Researcher: A tryptophan, set in a helix near a pair of phenylalanines, is the most distinctive residue at this site on YdeE, a predicted AraC-type transcriptional regulator from Comamonadaceae.

The target sequence, possibly a single domain, is: MTPTRETVGAFTVAGIATRTNNRDERDPAQARLGTLWQRFFAEGIAQQVRPGEPQPRVMGVYSGYASDQDGDFDVLAGVALDGTPVAPGFTQVAVPAGEYLVFRRQGTLPQAVIDTWIDIWHYFQQQQPQQQPPVRRRFAVDFEAYEGPDRVAVYIGVLG

The starting design, an 84-residue minibinder, is: SKLSKAERLRKLEKLVRGFLSFFVPEEYVERALRYVRENEDEEEDEEEDEEEEREKAKKYGFTLKEYRMVRDMVRFFRRMLRLQ

In silico complex, binder last:
Amino acid sequence: MTPTRETVGAFTVAGIATRTNNRDERDPAQARLGTLWQRFFAEGIAQQVRPGEPQPRVMGVYSGYASDQDGDFDVLAGVALDGTPVAPGFTQVAVPAGEYLVFRRQGTLPQAVIDTWIDIWHYFQQQQPQQQPPVRRRFAVDFEAYEGPDRVAVYIGVLG
Amino acid sequence: SKLSKAERLRKLEKLVRGFLSFFVPEEYVERALRYVRENEDEEEDEEEDEEEEREKAKKYGFTLKEYRMVRDMVRFFRRMLRLQ
Repeated sequence: MTPTRETVGAFTVAGIATRTNNRDERDPAQARLGTLWQRFFAEGIAQQVRPGEPQPRVMGVYSGYASDQDGDFDVLAGVALDGTPVAPGFTQVAVPAGEYLVFRRQGTLPQAVIDTWIDIWHYFQQQQPQQQPPVRRRFAVDFEAYEGPDRVAVYIGVLG
Repeated sequence: SKLSKAERLRKLEKLVRGFLSFFVPEEYVERALRYVRENEDEEEDEEEDEEEEREKAKKYGFTLKEYRMVRDMVRFFRRMLRLQ
């Protein structure tokens, strides 16, 4: 998969959050992301954060990295804000302005987003000989934008 | 702890409705929910050939691509809820 590079302006996402790591997520007894998203959809979190919004921008936001992809991180299931006040009780995460590599996939969710993350990890691990200099992940904030019931765009913050 | 069959179905319907309502009209959501109710015993790894897929797509008023998306989404949510 070949990503595109995009400059993204700063924005905020609000919703519900958990802290996890990729090792725990591979163990069904320890995984937390399924439960987080189950709550998000079943409890109508998007409508609580943005009441009256007919087309909320649903996002998964990765932040609070303890280290790299192998450490702990926070995940927020939420909706992008446009300055509208948010009811108390929701977590907010600021997505910094900057450069992002964008990996898009069309396919059945959530498998499409899982497959996209696998492609992302391979992309950065392989450091293609044709790329000079290598692109490095920032490990500040990364996010998934759900662009339809079968479309996801994963934005990976990069240096440079 | 295990949920009853009825409780798993109710949770599955809420997940399907909660997810799809962001992207598609209510009529589409209702077709997906009919699929869920009428295919309660479907195994999540069962293969369907293209003829069977086209028949189900037509039955529920979906294009083939829409049917595949709905089927695979439902299979995932069932796996998450351990309904198999």

Modeller: Structures and outcomes here are computed: a prediction, not an assay, decides each verdict. The starting design has no reliable placement on the target. Each trial is compared with the parent sequence, meaning the best design so far.

Researcher: How does Phe77→Trp, in the binder's fourth helix, affect recognition of the target?

Modeller: Predicted recognition improves, and the mutation is carried forward. The binder now settles into a defined position, with Trp77 against the target's Trp37, Gln38 and Phe41. An aromatic side chain with more reach than phenylalanine and some polarity may suit this mix of rings and an amide.

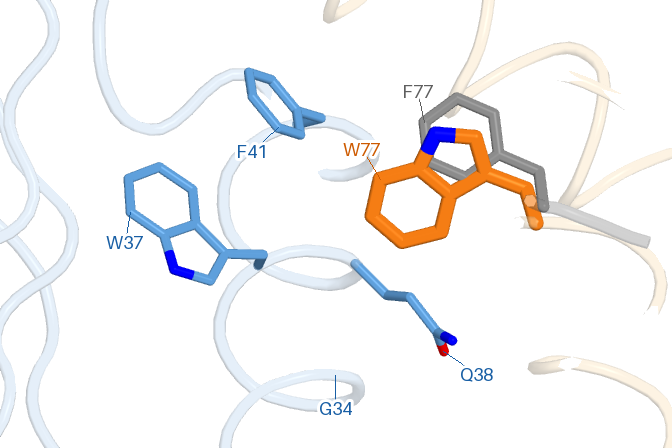
Phe77→Trp, with the old side chain in gray, the new one in orange, and target residues Gly34, Trp37, Gln38 and Phe41 in blue. Here and below, any dashes link polar atoms that lie close in one sampled model; the discussion ignores those that don't recur across predictions.

Researcher: With Phe22→Trp, in the binder's first helix, is binding tightened or loosened?

Modeller: Greatly loosened, by the prediction, so Phe22 stays. It lies against the target's Phe40, Phe41, Ala46, Pro56 and Val58, whereas the tryptophan variant cannot be placed reliably. This hydrophobic patch may lack room for a double ring.

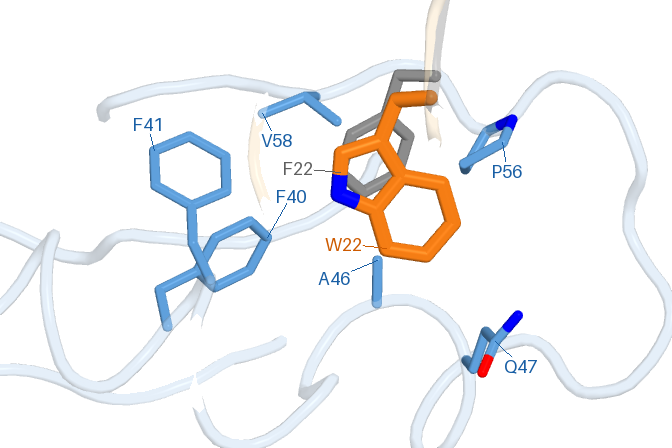
Phe22→Trp beside target residues Phe40, Phe41, Ala46, Pro56 and Val58.

Researcher: Tell me whether Lys14→Trp with Phe76→Ile leaves binding better or worse than in the parent sequence.

Modeller: Far worse, as modelled, and neither is kept. In the parent sequence, Lys14 on the first helix meets target Ala42, and Phe76 on the fourth meets target Pro110. The variant has no dependable pose. Losing a ring against proline could matter, as could the added bulk at 14, but the effects cannot be separated.

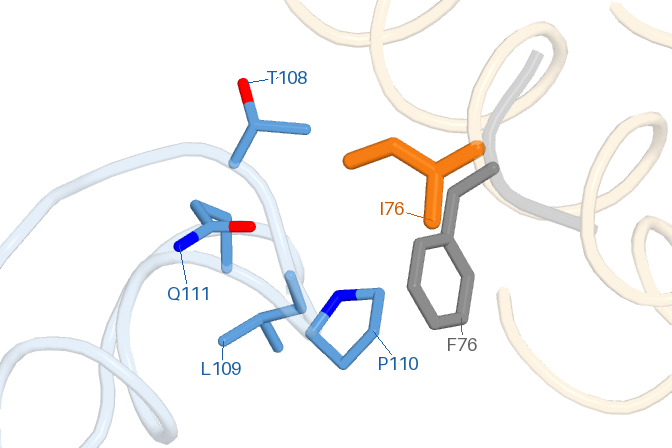
Phe76→Ile near target residues Thr108, Leu109, Pro110 and Gln111.

Researcher: Which direction does affinity move with Phe22→Leu and Lys65→Arg?

Modeller: Sharply upward in the prediction, and both join the parent sequence. Leu22 covers less of the target than phenylalanine but still meets Phe41 and Val58. On the binder's fourth helix, Lys65 only grazes target Gln106 and Asp150, while Arg65 forms a salt bridge with Asp150. Binder Met80 also comes to rest on target Gly34. An easier fit at 22, the charge pairing, or both may be responsible.

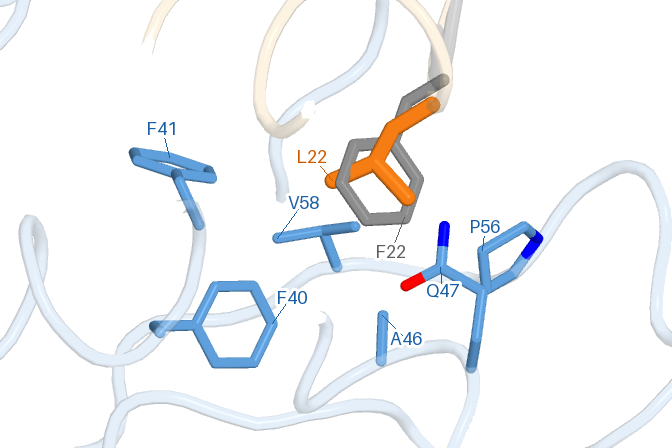
Phe22→Leu beside target residues Phe40, Phe41, Ala46, Pro56 and Val58.

Researcher: Could you help me understand the effect of Phe23→Asn on recognition?

Modeller: Predicted recognition suffers badly, so Phe23 stays. From the binder's first helix, its ring lies against the target's Tyr146, Gly148 and Pro149. With asparagine, no convincing complex emerges. A small polar amide probably cannot replace a broad nonpolar face on that surface.

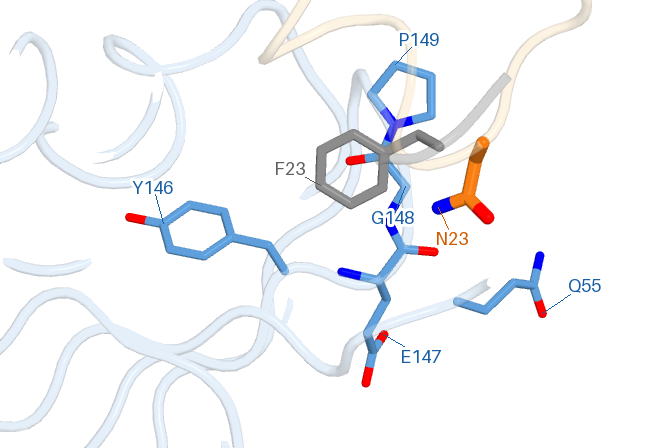
Phe23→Asn near target residues Tyr146, Gly148 and Pro149.

Researcher: Do Lys14→Tyr and Trp77→Met together tighten or loosen binding?

Modeller: They loosen it, by the look of the prediction, and both are dropped. Lys14 brushes target Phe41 and Ala42, and Trp77 presses on Gln38 and Phe41, but neither replacement holds a steady contact. Binder Leu15 also leaves target Ala42, and binder Met80 shifts from Gly34 to Gln38. Losing the ring at 77 is a plausible cause, though it is not isolated.

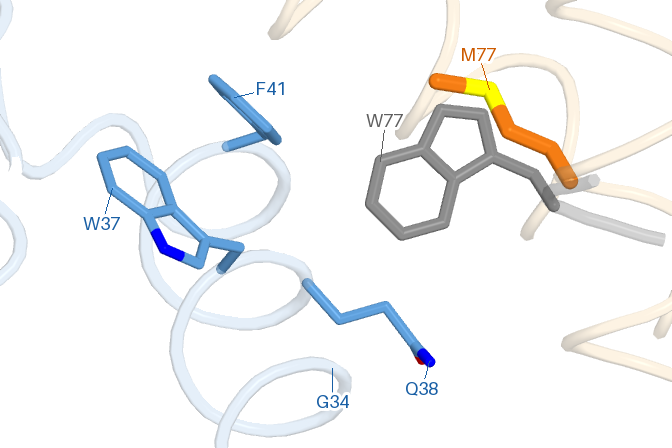
Trp77→Met beside target residues Gly34, Trp37, Gln38 and Phe41.

Researcher: Is binding better or worse with Gly18→Trp, in the binder's first helix?

Modeller: Far worse, as computed, and glycine stays. Gly18 just reaches target Phe41, and tryptophan leaves the binder without a settled position. Having no side chain, glycine may let this helix approach the target closely.

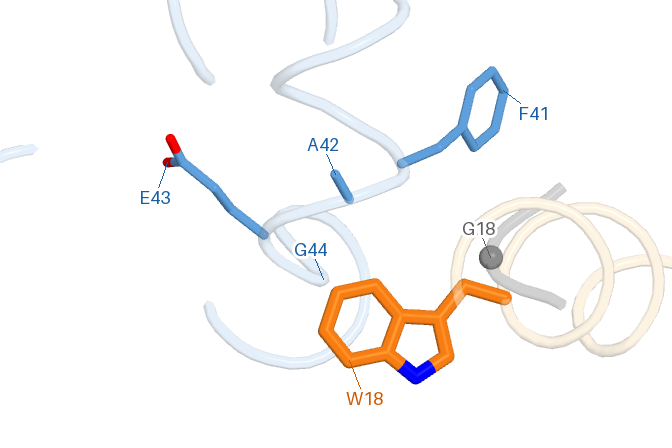
Gly18→Trp near target residues Phe41, Ala42, Glu43 and Gly44.

Researcher: Where does affinity go with Gly18→Phe and Leu81→His?

Modeller: Steeply downward in the prediction, so neither is kept. The parent sequence has only glancing contacts here, Gly18 with target Phe41 and Leu81, on the fourth helix, with target Gln38. The variant has no reliable placement. Crowding at 18 would again fit, though the histidine may contribute.

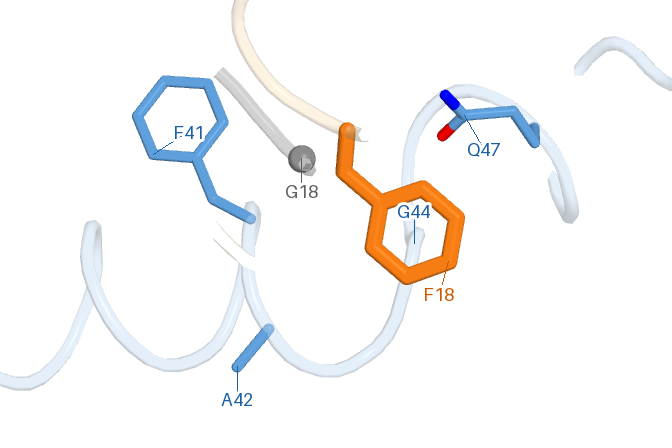
Gly18→Phe near target residues Phe41, Ala42, Gly44 and Gln47.

Researcher: What does Gly18→Ile alone do to recognition?

Modeller: Modelled recognition suffers greatly, and the mutation is dropped. Isoleucine sits against target Phe41, which glycine only skims, so the contacts do not explain the loss. Perhaps the added bulk disturbs how the helix is seated.

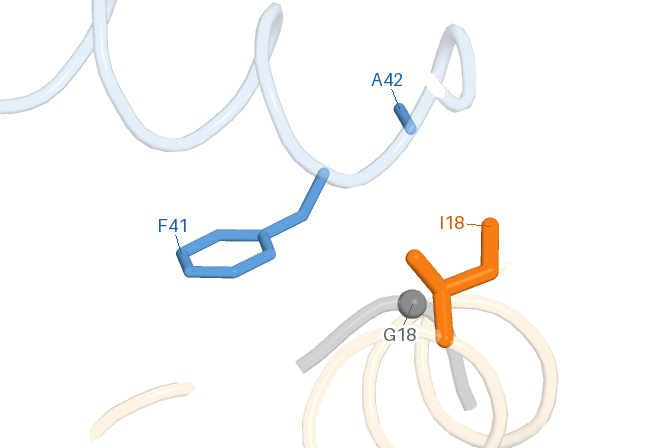
Gly18→Ile beside target residues Phe41 and Ala42.

Researcher: With Lys14→Arg, is binding tightened or loosened?

Modeller: Seemingly neither, in the prediction, so Lys14 stays. Both side chains are long and positive, and both merely brush target Phe41 and Ala42, which may be why they are interchangeable. Binder Met80 loses target Gly34 without evident cost.

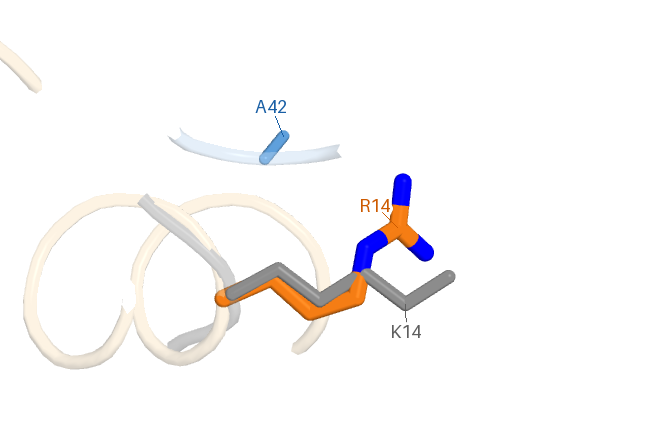
Lys14→Arg beside target residue Ala42.

Researcher: Tell me whether Trp77→Tyr binds better or worse than the parent sequence.

Modeller: Neither; predicted binding looks about equal, and Trp77 is retained. Tryptophan rests on target Gln38 and Phe41, while tyrosine only grazes Phe41. Binder Met80 picks up Gln38, which may compensate.

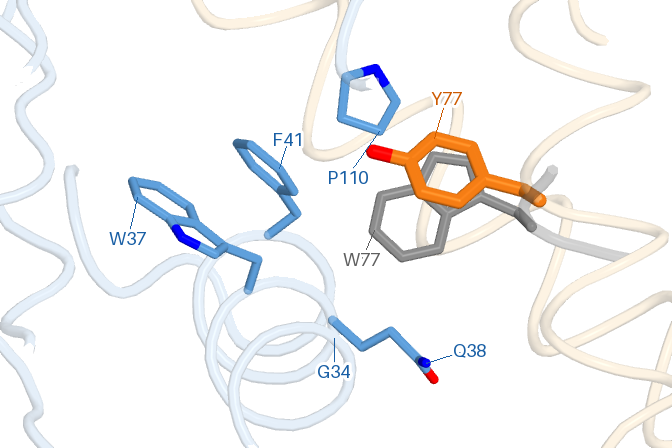
Trp77→Tyr among target residues Trp37, Gln38, Phe41 and Pro110.

Researcher: Which way does affinity move with Phe19→Val, in the binder's first helix?

Modeller: Computed affinity stays about where it is, and Phe19 remains. Its ring spans the target's Phe41, Leu109 and Pro149, whereas valine reaches only Phe41. Binder Leu22 gains target Ala46, so a small adjustment nearby may offset the lost packing.

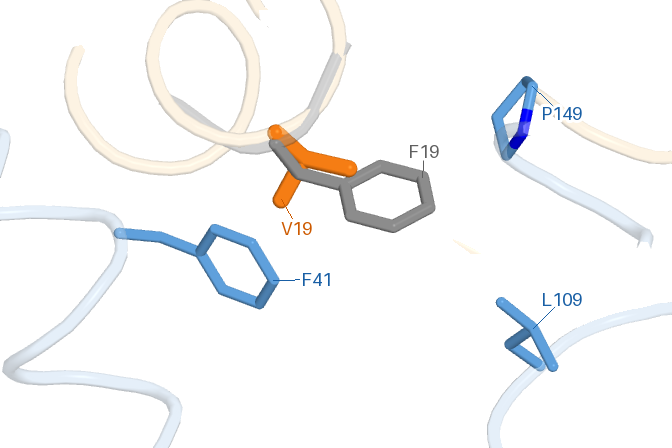
Phe19→Val beside target residues Phe41, Leu109 and Pro149.

Researcher: I wonder how Phe23→Gln affects recognition.

Modeller: Recognition is predicted to suffer severely, and the mutation is discarded. The ring's packing against target Tyr146, Gly148 and Pro149 gives way to an uncertain pose. Glutamine is longer than asparagine yet also fares badly, suggesting that extra reach does not make an amide suit this patch.

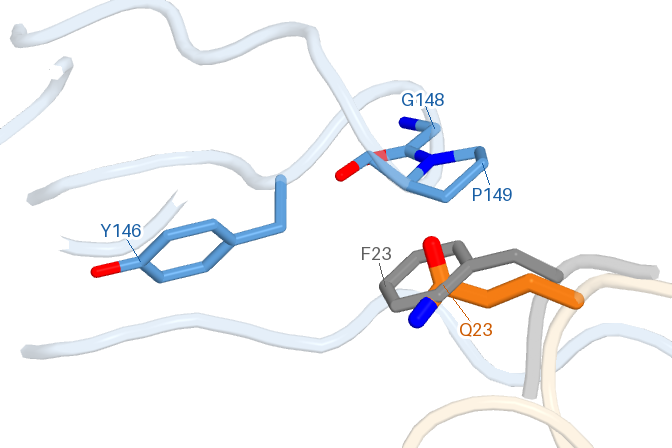
Phe23→Gln near target residues Tyr146, Gly148 and Pro149.

Researcher: Does Arg68→Glu, in the binder's fourth helix, tighten or loosen binding?

Modeller: Apparently neither, as modelled, so Arg68 stays. Arginine makes only faint contact with target Thr108, and glutamate has no lasting partner. Binder Met80 also slips off target Gly34. Tolerance of a charge reversal suggests that this position contributes little.

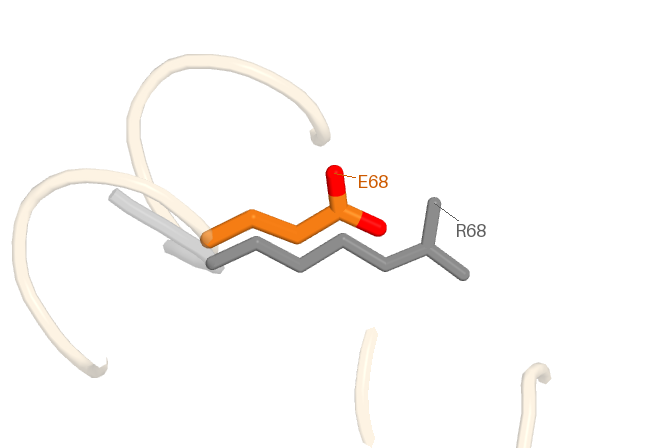
Arg68→Glu, with no target residue close enough to be drawn.

Researcher: Does Phe23→Leu leave binding better or worse?

Modeller: Far worse, by the prediction, and Phe23 is kept. Leucine still meets target Gly148 and Pro149 but misses Tyr146. Elsewhere, the binder's Leu15, Phe19 and Met80 lose Ala42, Pro149 and Gly34 respectively, while its Leu22 gains Ala46 and its Met69 gains Asp150. Hydrophobicity alone seems insufficient: the flat ring may be needed to reach Tyr146 and seat the binder.

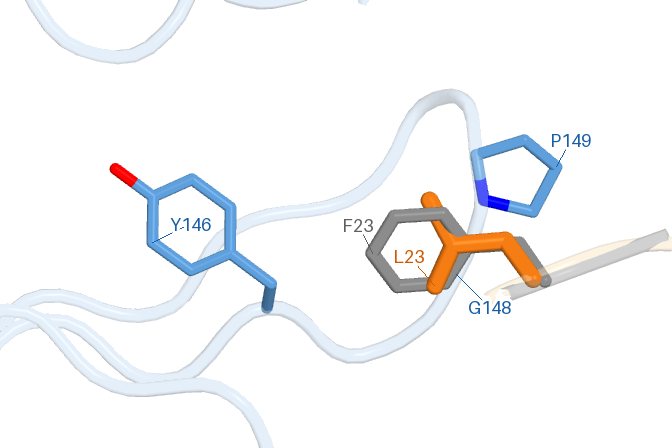
Phe23→Leu beside target residues Tyr146, Gly148 and Pro149.

Researcher: Which direction does affinity take with Phe23→Asn plus Met80→Ala?

Modeller: Far downward, as computed, and both are dropped. The mutations remove the ring lying on target Tyr146, Gly148 and Pro149 and shorten the side chain on target Gly34, leaving no trustworthy pose. Asn23 does that by itself, so this says little about Ala80.

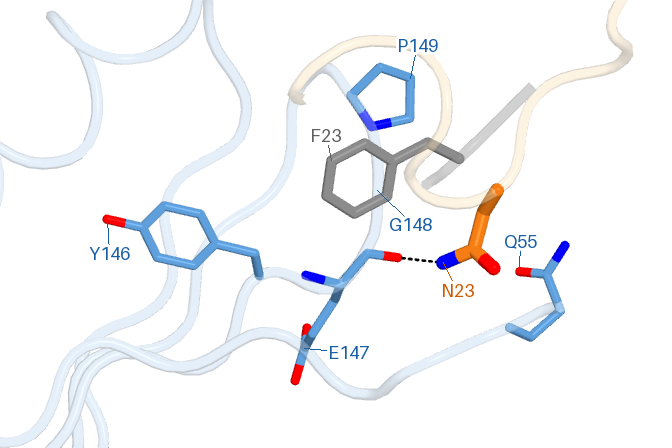
Phe23→Asn with target residues Gln55, Tyr146, Glu147, Gly148 and Pro149.

Researcher: What is the effect of Arg68→Phe on recognition?

Modeller: Predicted recognition looks essentially the same, so the parent sequence stands. Like arginine, phenylalanine only skims target Thr108, and binder Met80 again loses target Gly34. Position 68 probably lies too far out for a ring to help.

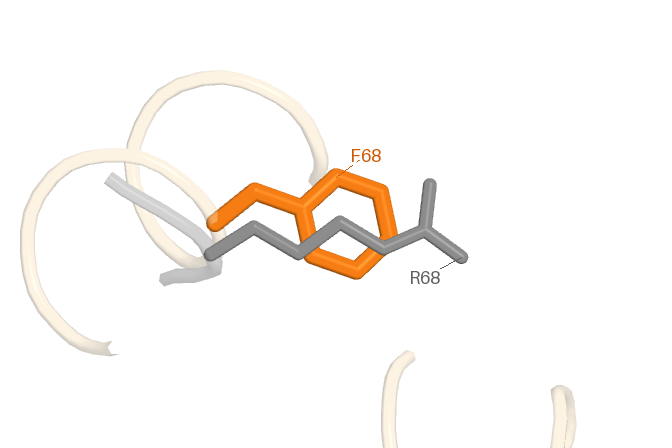
Arg68→Phe, with no target residue near enough to be shown.

Researcher: With Met80→Phe, in the binder's fourth helix, is binding tightened or loosened?

Modeller: Tightened, in the prediction, and the mutation is carried forward. Methionine rests on target Gly34, while phenylalanine covers Gly34, Thr35 and Gln38. Glycine leaves a shallow, open spot on a helix, which may suit a flat ring. Binder Phe76 also gains target Ile114, and binder Trp77 gains Trp37 and Pro110. These gains apparently outweigh losing binder Leu15's packing on target Ala42 and binder Gln84's hydrogen bond to target Gln38.

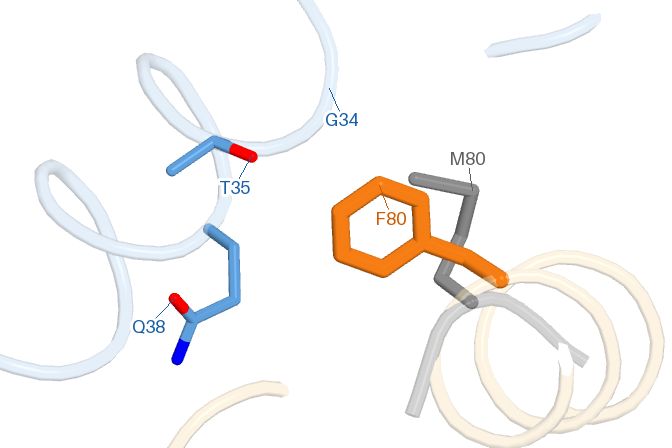
Met80→Phe beside target residues Gly34, Thr35 and Gln38.

Researcher: Which design is best overall?

Modeller: The one carrying Phe22→Leu, Lys65→Arg, Phe77→Trp and Met80→Phe. It is predicted to bind far better than the start, with a confidently modelled interface.

Its sequence is: SKLSKAERLRKLEKLVRGFLSLFVPEEYVERALRYVRENEDEEEDEEEDEEEEREKAKKYGFTLREYRMVRDMVRFWRRFLRLQ

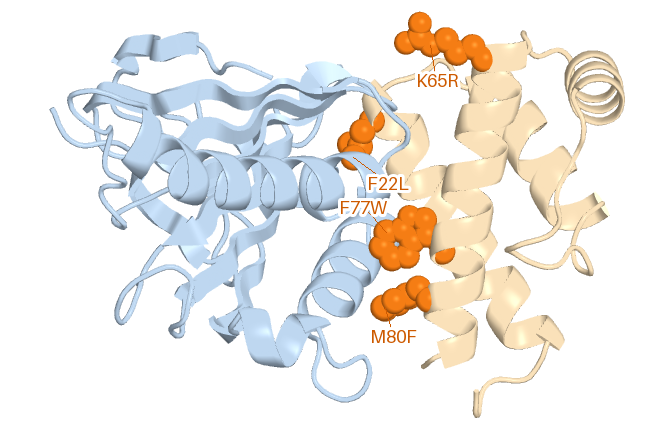
The whole final complex, with the target in pale blue, the binder in pale orange and the side chains that differ from the start as orange spheres.

Researcher: What does this target want from a binder?

Modeller: The predictions favor a largely hydrophobic face built from two helices. On the binder's first helix, they favor phenylalanine at 23, against target Tyr146, Gly148 and Pro149, and glycine at 18. Nonpolar side chains at 19 and 22 meet target Phe41, with phenylalanine or valine serving at 19.

On the fourth helix, they favor aromatic rings: tryptophan at 77 against target Trp37, Gln38, Phe41 and Pro110, and phenylalanine at 80 over target Gly34. Tyrosine at 77 does about as well, at least alongside Met80. Binder Phe76 covers target Pro110 and Ile114, though its contribution is not isolated. Leucine at 22 and arginine at 65, which pairs with target Asp150, are supported only as a combination.

The predictions argue against bulky side chains at 18, tryptophan at 22, and an amide or leucine at 23. They show little to gain from glutamate or phenylalanine at 68, or from arginine at 14.